Designing a minibinder for archaeal small ribosomal subunit protein eS17

Target sequence: MGKVRTRKVKTLAREILETYKDQISVSFEDNKRLVRSVLQGRFSKRLANRVAGYLTSLAKRTLDTQQQAEETKITEEQQSNVS

Starting binder sequence: SEAALEAELSEGTPEAIRAAGSSLDMVNRAANFLSRMVKRVKSLGPRAKAIFRRHKAAALMEVIKLLANEPDGEEVVLKFLDRLEEIREELESQ

In silico complex, binder last:
């Protein structure tokens, strides 16, 4: 199950948002580049992209002053590995 | 005081962490530093909390970037984020 990794993704994205507000945009590609630059390319692409995706979602919500379009649906992401 | 807190958040963390002998030691030093700062902030009151929240993001990002540069940087940062989540919960329990 990837629940713990998802929390850490959210935490890291929030820290990046708070620190780099001036550089955050609603463009996933721009945010992906920022995340890779901040982490100096040492993160796996999968994890860096997840951070950038959540960061983009946060940026859009901040601009719209509206709640998130969709909360993370933990139950839909089935426990992929129970053992 | 508050000025000393702000200066410490701005200046001192990366060099002490870089002096650690291993990636695990770096994580522990970073987490211990933040835990001490949270305890001070809680004892100093709401204005110190505001200063801490305002400045912690930059200090934490410097630490995260330092940890990410380690050979196993992704795992090191993930361990630090576990400790950070605990520290954040402590700060917000007030």

All structures and binding effects here are computed predictions, and none comes from an experiment.

1. What does A68->Q + N69->E do to the starting binder? Result: The pair is expected to help, and this mutant becomes the best design so far. Binder A68, on helix 3, rests against target L39. The longer, polar Q68 instead lies against target Q40 and hydrogen-bonds to it, and also makes a backbone hydrogen bond to target R42. Binder residue 69, in the following loop, only grazes the target in either form. The new bonds point to Q68 as the likely cause, though it is not tested alone.

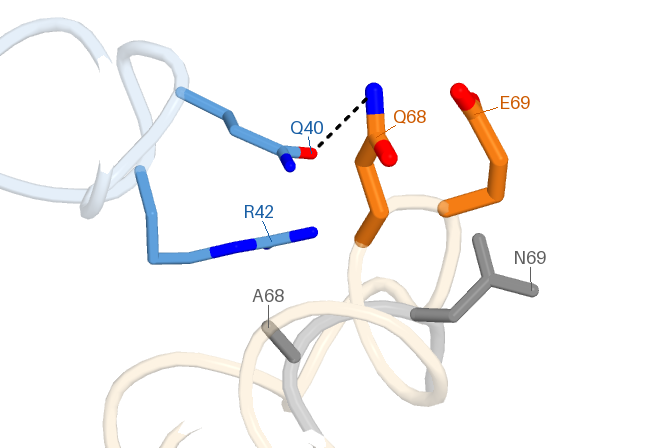
A68->Q + N69->E near target Q40 and R42, with the old binder laid onto the new pose, old side chains in gray, new ones in orange and target residues in blue. Each close-up shows one of several predicted models, with close polar atoms joined by dashes; the text follows the consensus of the predictions, so the two can differ.

2. How does the binder fare with E70->L + E74->Y? Result: This mutant is expected to be a much weaker binder and is set aside. In the best design so far, loop residue E70 makes a backbone hydrogen bond to target R42, and E74 on helix 4 lies against target F43. The mutant cannot be placed reliably on the target. Losing acidic groups beside a basic stretch of the target may matter, as may the bulk of tyrosine.

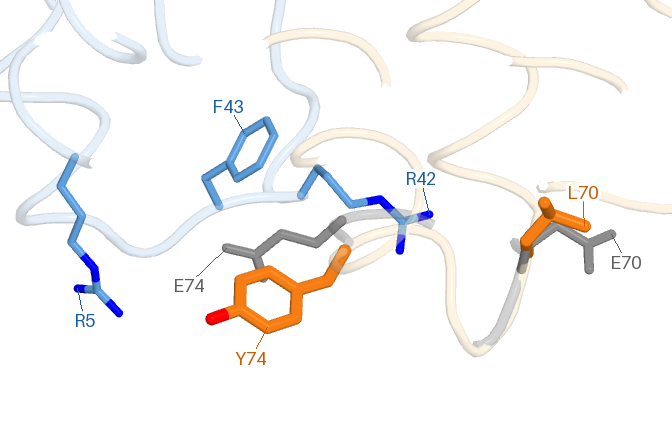
E70->L + E74->Y near target R5, R42 and F43, with the mutant laid onto the earlier design's pose.

3. What is the effect of L60->R on binder helix 3? Result: It is expected to hurt, so L60 stays. The leucine touches target E15. Arginine keeps that contact and adds salt bridges to target E15 and E18, but binder K56 loses its own bridge to E15, and binder I64 shifts away from target L39. The new charge may be competing for a partner that is already served.

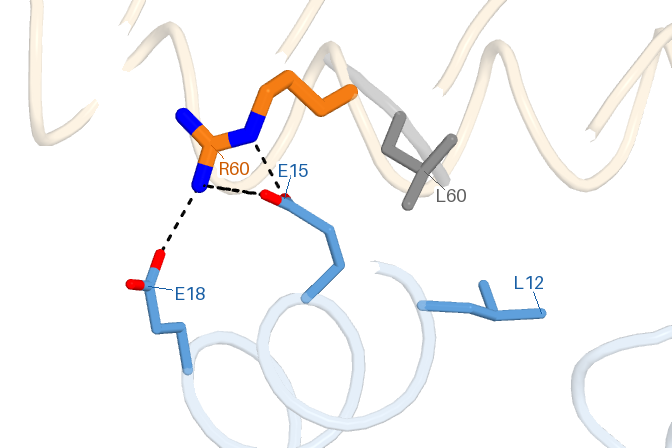
L60->R with target L12, E15 and E18.

4. What happens with I64->W + R88->S? Result: The pair is expected to hurt badly and is dropped. Binder I64 on helix 3 meets target L39, while R88 on helix 4 sits near the like charge of target R14. Serine should relieve that repulsion, yet no dependable complex emerges. Tryptophan may be too large for the hydrophobic patch around L39, although the two effects cannot be separated.

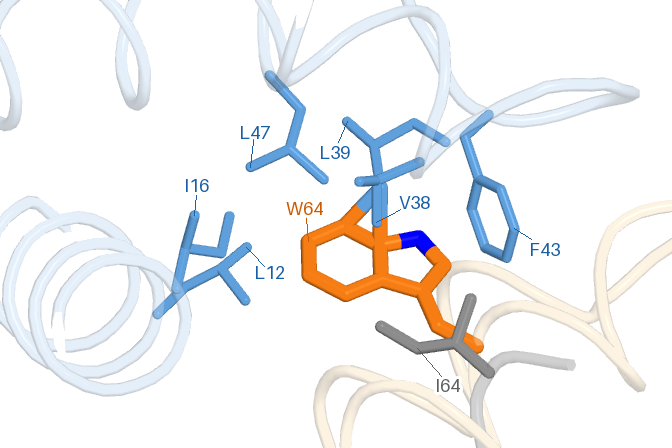
I64->W with target L12, I16, V38, L39, F43 and L47.

5. How does E70->R + P71->E in the binder loop compare with the best design so far? Result: A much stronger binder is expected, and both mutations are carried forward. Position 70 loses its backbone hydrogen bond to target R42, and both new residues only brush that arginine. The gains appear nearby: binder I64 now also reaches target V38 and F43, and the bond from binder Q68 to R42 becomes backbone to backbone. Replacing a rigid proline may let the loop and helix 3 settle better, but neither mutation can be credited alone.

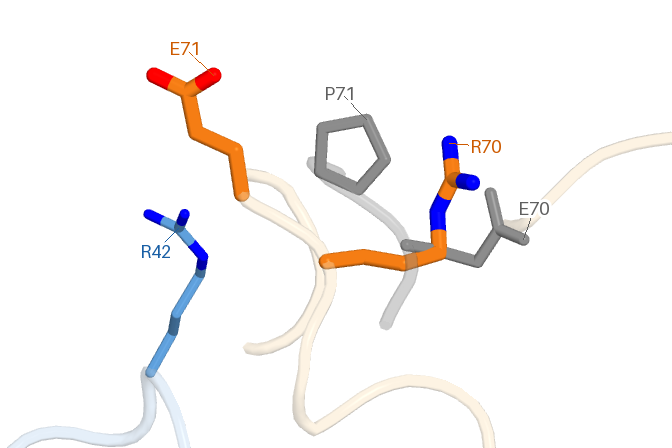
E70->R + P71->E beside target R42.

6. What does M61->V do on binder helix 3? Result: It is expected to hurt greatly, and methionine is retained. M61 stretches across target E15, I16, T19 and Y20, whereas valine reaches only T19 and Y20. Binder Q68 also loses its contact with target F43 and its backbone-to-backbone bond with R42. A short, branched side chain seems unable to fill the space that the long, flexible methionine occupies.

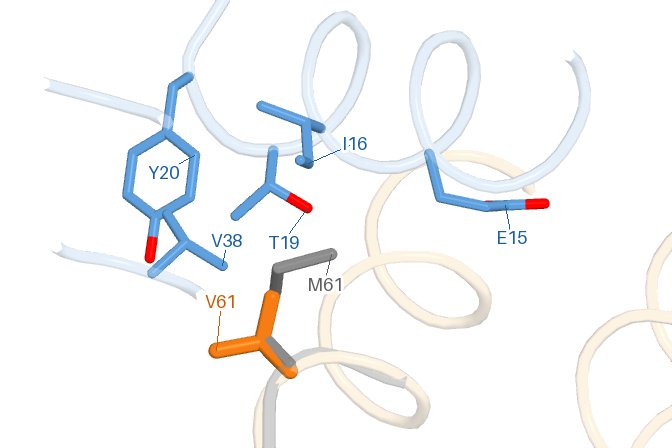
M61->V with target E15, I16, T19, Y20 and V38.

7. How does R53->K + L81->M turn out? Result: The mutant is expected to bind far more weakly and is not kept. Binder R53 on helix 3 lies at the fringe of target E15 and E18, while L81 on helix 4 sits against target T11 and L12. Both swaps look mild, but the binding arrangement becomes uncertain. The closer contacts of L81 make its shape the likelier issue, though the lysine could contribute.

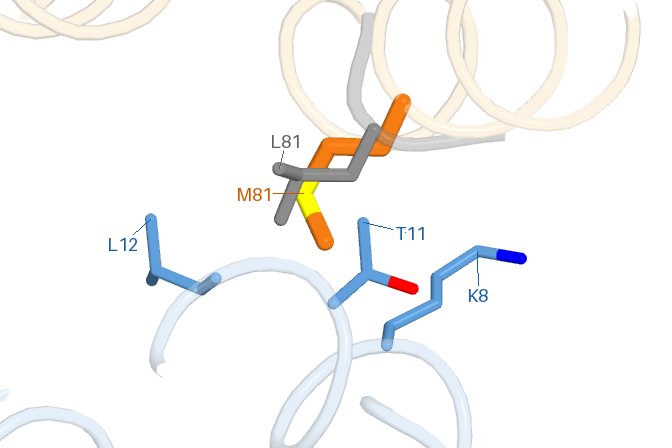
L81->M with target K8, T11 and L12.

8. What follows from D82->E on binder helix 4? Result: A far weaker binder is expected, so D82 remains. The aspartate forms a salt bridge with target K8. Glutamate carries the same charge on a chain one carbon longer, yet the mutant has no well-defined position on the target. The bridge may depend on the shorter reach, but the contacts do not explain so large a loss.

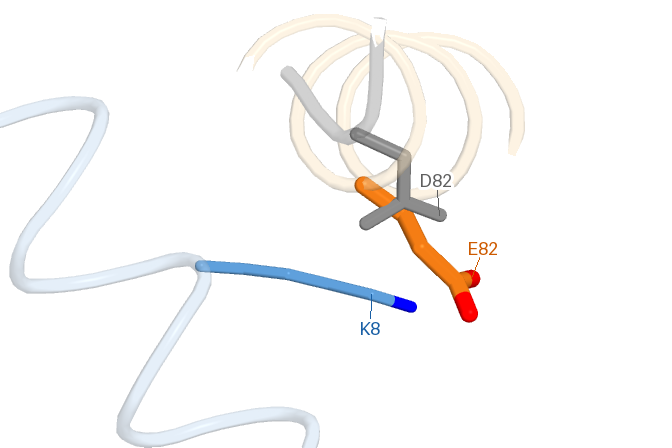
D82->E beside target K8.

9. What is the outcome of M61->F + Q68->N on binder helix 3? Result: Together they are expected to hurt severely, and neither is adopted. F61 touches the same target residues as methionine: E15, I16, T19 and Y20. The shorter N68 still has a backbone hydrogen bond to target R42, but loses the backbone-to-backbone pairing and the contacts with Q40 and F43. Binder I64 also leaves target V38 and F43. Either the shorter amide or the rigid ring could be unseating the helix.

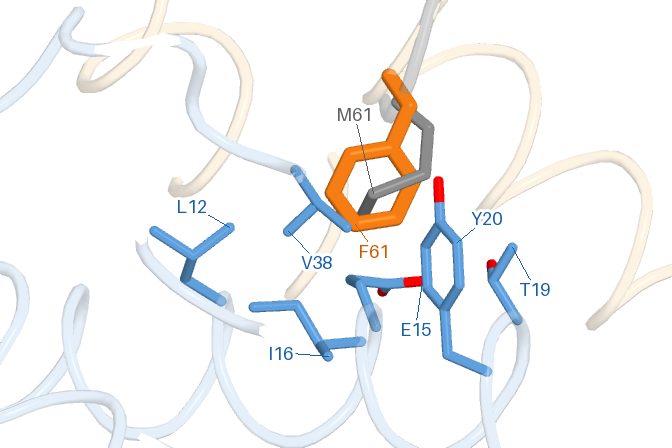
M61->F with target L12, E15, I16, T19, Y20 and V38.

10. What about E62->L, also on binder helix 3? Result: This mutation is expected to help and joins the best design so far. Neither glutamate nor leucine has a lasting contact with the target, and the only contact change is that binder M61 no longer touches target Y20. The interface does not explain the gain. An effect within the binder, such as a steadier helix, is possible.

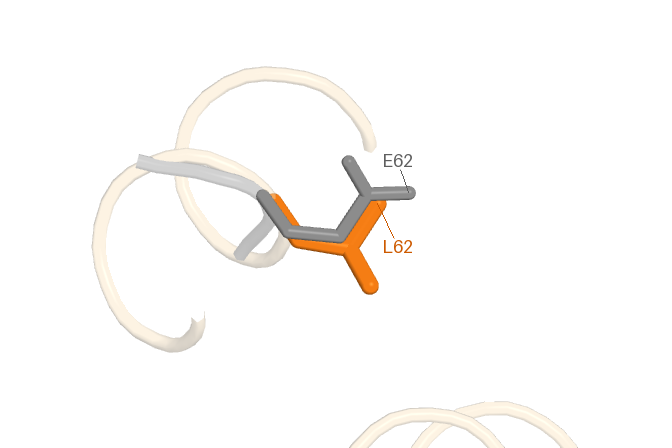
E62->L, with no target residue close enough to be drawn.

11. How does L81->G affect the binder? Result: It is expected to be a much weaker binder, and the mutation is discarded. L81 on helix 4 now nestles against target K8, T11 and L12. With glycine there, no reliable binding mode is found. Removing the side chain probably leaves a gap against the target helix, and the flexibility of glycine may loosen the binder's own helix too.

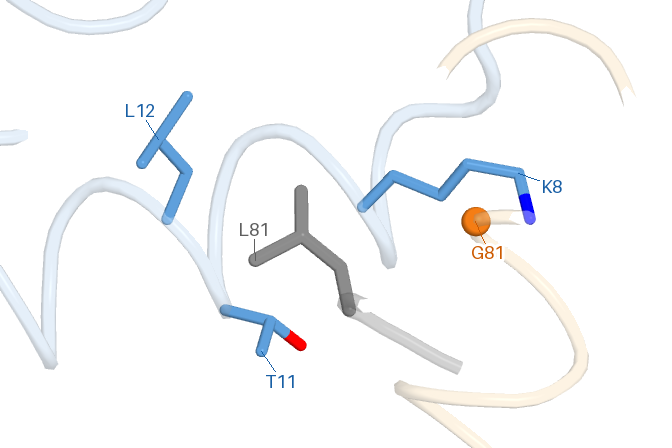
L81->G near target K8, T11 and L12, with the mutant laid onto the earlier design's pose.

12. What does E71->N + L81->F bring? Result: The combination is expected to hurt heavily and goes no further. Binder loop residue E71 has a salt bridge to target R42 in the best design so far, which neutral asparagine cannot form. Phenylalanine puts a broad ring where leucine meets target K8, T11 and L12. The mutant's placement is uncertain, and either change could be responsible. Taken with the methionine and glycine mutants, it suggests that position 81 needs the particular size and shape of leucine.

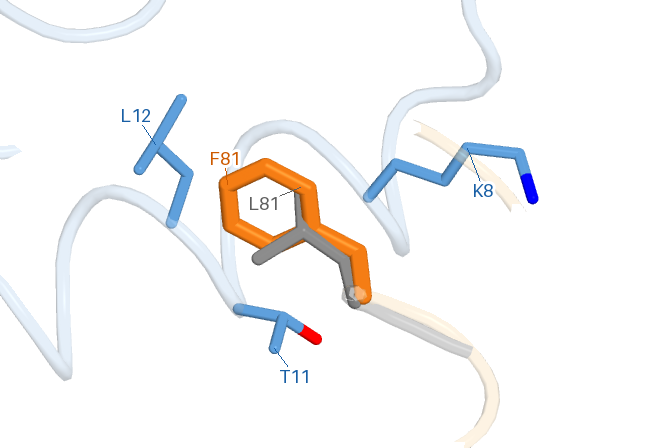
L81->F near target K8, T11 and L12, with the mutant laid onto the earlier design's pose.

13. What is the effect of K56->P? Result: Far weaker binding is expected, so the lysine stays. Binder K56 on helix 3 forms a salt bridge with target E15, and the proline mutant yields no trustworthy complex. Proline removes the charge and lacks the backbone NH that a helix uses for hydrogen bonding. The loss could therefore reflect a distorted helix as much as a missing bridge.

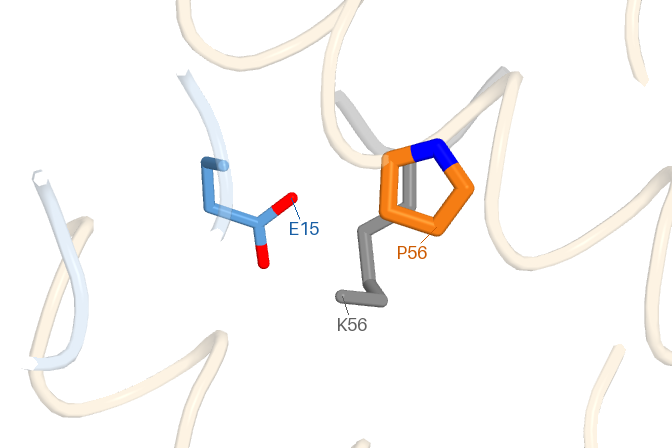
K56->P near target E15, with the mutant laid onto the earlier design's pose.

14. How does the binder do with A50->P + Q68->L on helix 3? Result: This pair is expected to hurt considerably and is left behind. A50 only skims target E18, and proline makes no lasting contact. L68 touches target L39, R42 and F43, but gives up Q40, and its backbone hydrogen bond to R42 no longer joins the two backbones. Binder I64 loses target L39 and F43, and binder L81 loses target T11. Leucine may displace I64 from its patch, or proline may disturb the helix.

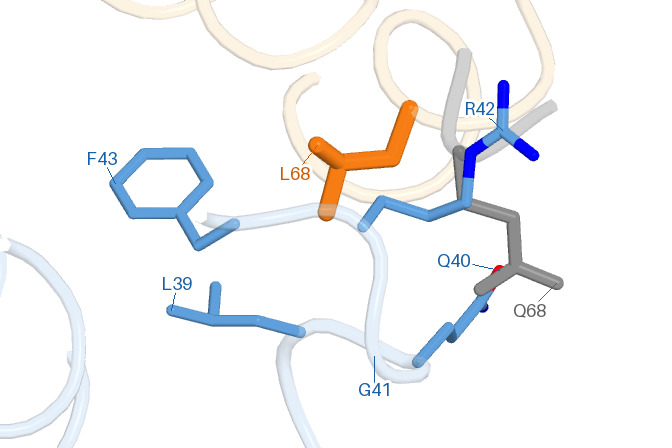
Q68->L with target L39, Q40, G41, R42 and F43.

15. What happens with R70->D + E74->L? Result: The mutant is expected to be a far weaker binder and is not carried forward. Binder R70 has only a glancing contact with target R42. Binder E74 is much more engaged, lying against target F43 and L47 and hydrogen-bonding to both the backbone and side chain of S44. Leucine cannot make those bonds, which may be why the mutant lacks a clear binding position. The charge reversal at 70 could also play a part.

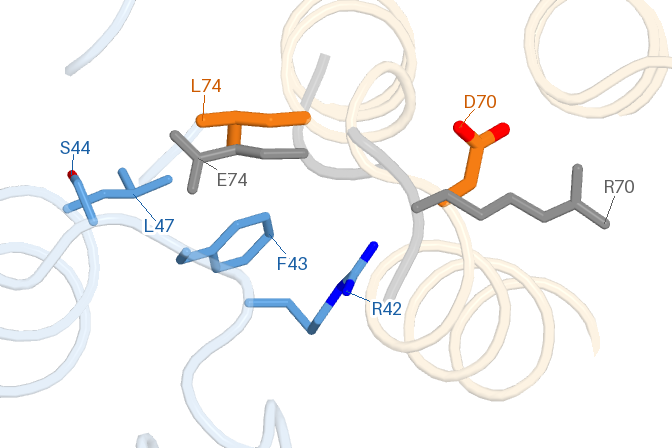
R70->D + E74->L with target R42, F43, S44 and L47.

16. And how does R70->L + E74->M fare? Result: These mutations are also expected to hurt greatly, and both are dropped. Leucine removes the binder's charge near target R42. Methionine has roughly the reach of glutamate and could cover target F43 and L47, but it is a poor hydrogen-bond partner for S44. Again the complex is poorly defined. The tyrosine, leucine and methionine mutants all suggest a need for the carboxylate of binder E74, although each also alters position 70.

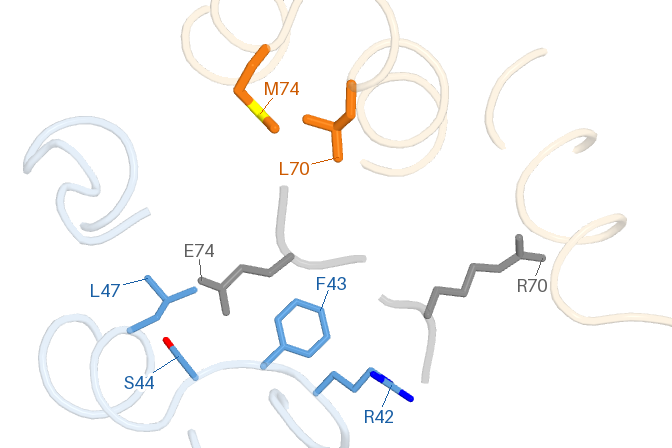
R70->L + E74->M near target R42, F43, S44 and L47, with the mutant laid onto the earlier design's pose.

17. What does M61->I + I64->L do on binder helix 3? Result: It is expected to make a much weaker binder, so both original residues stay. Like valine, I61 touches target T19 and Y20 but misses E15 and I16. L64 keeps target L39 while losing V38 and F43. Binder Q68 and E69 lose their backbone bonds to target R42, and new contacts, including a salt bridge from binder E85 to target R14, do not compensate. Side-chain shape appears to matter here even when hydrophobic character is preserved.

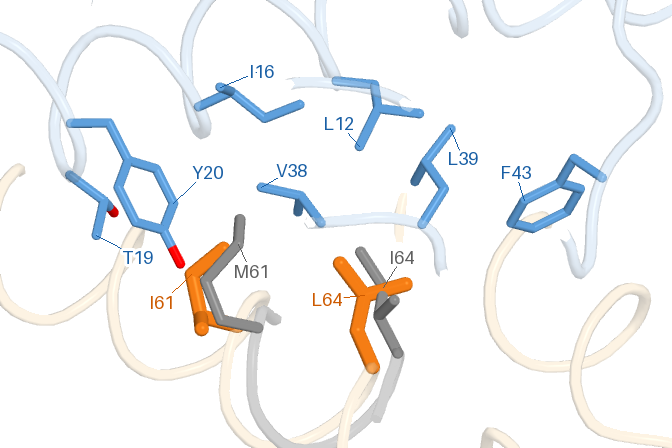
M61->I + I64->L with target L12, I16, T19, Y20, V38, L39 and F43.

18. What is the effect of E69->N, which restores the starting residue in the binder loop? Result: It is expected to make little difference, and E69 is kept. Both residues make a backbone hydrogen bond to target R42, so the side-chain charge seems unimportant. This fits the idea that Q68 supplied the gain in the first mutant, though the surrounding loop has changed since then.

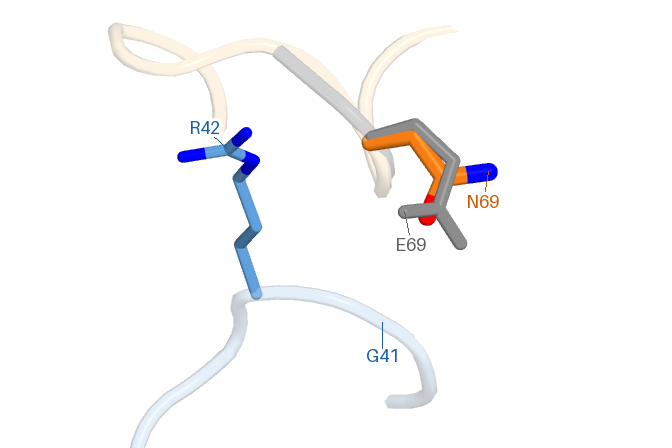
E69->N beside target G41 and R42.

The best design overall is mutant 10, which carries E62->L + A68->Q + N69->E + E70->R + P71->E. It is expected to be a much stronger binder than the starting design, and its interface is predicted with confidence.

Final binder sequence: SEAALEAELSEGTPEAIRAAGSSLDMVNRAANFLSRMVKRVKSLGPRAKAIFRRHKAAALMLVIKLLQEREDGEEVVLKFLDRLEEIREELESQ

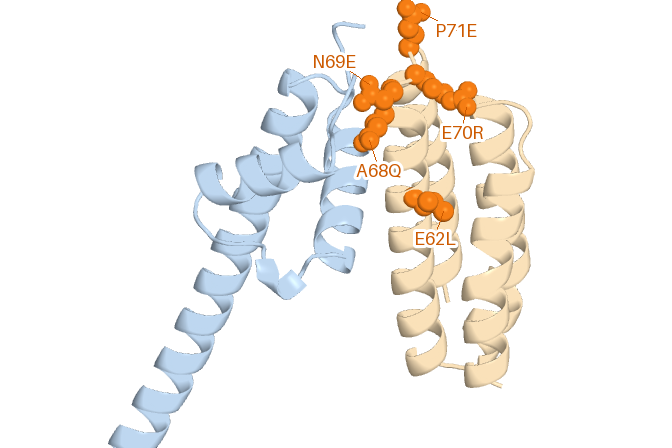
The whole final complex, with the target in pale blue, the binder in pale orange and the side chains that differ from the start as orange spheres.

Against eS17, the predictions favor closely fitted hydrophobic side chains on binder helices 3 and 4. Position 61 suits a long, flexible methionine across target E15, I16 and T19. Position 64 suits isoleucine against target V38, L39 and F43, and position 81 suits leucine against target K8, T11 and L12. Binder V77 and L78 extend this surface to target F43, V4 and K8.

Around that core, the predictions favor specific polar partners. Binder Q68 lies against target Q40 and F43 and pairs with the backbone of R42, while a loop carrying R70 and E71 provides a salt bridge from E71 to R42. Binder E74 hydrogen-bonds to target S44, D82 pairs with target K8, and K56 pairs with target E15. Position 69 accepts glutamate or asparagine, and leucine is preferred to glutamate at 62 for reasons the contacts do not reveal.

The predictions argue against resizing or reshaping the core residues, putting proline or glycine in the contact helices, adding arginine at 60, lengthening D82 or removing the carboxylate at 74. The evidence for positions 64, 68, 70, 71 and 74 comes only from paired mutations, so their individual roles are less certain.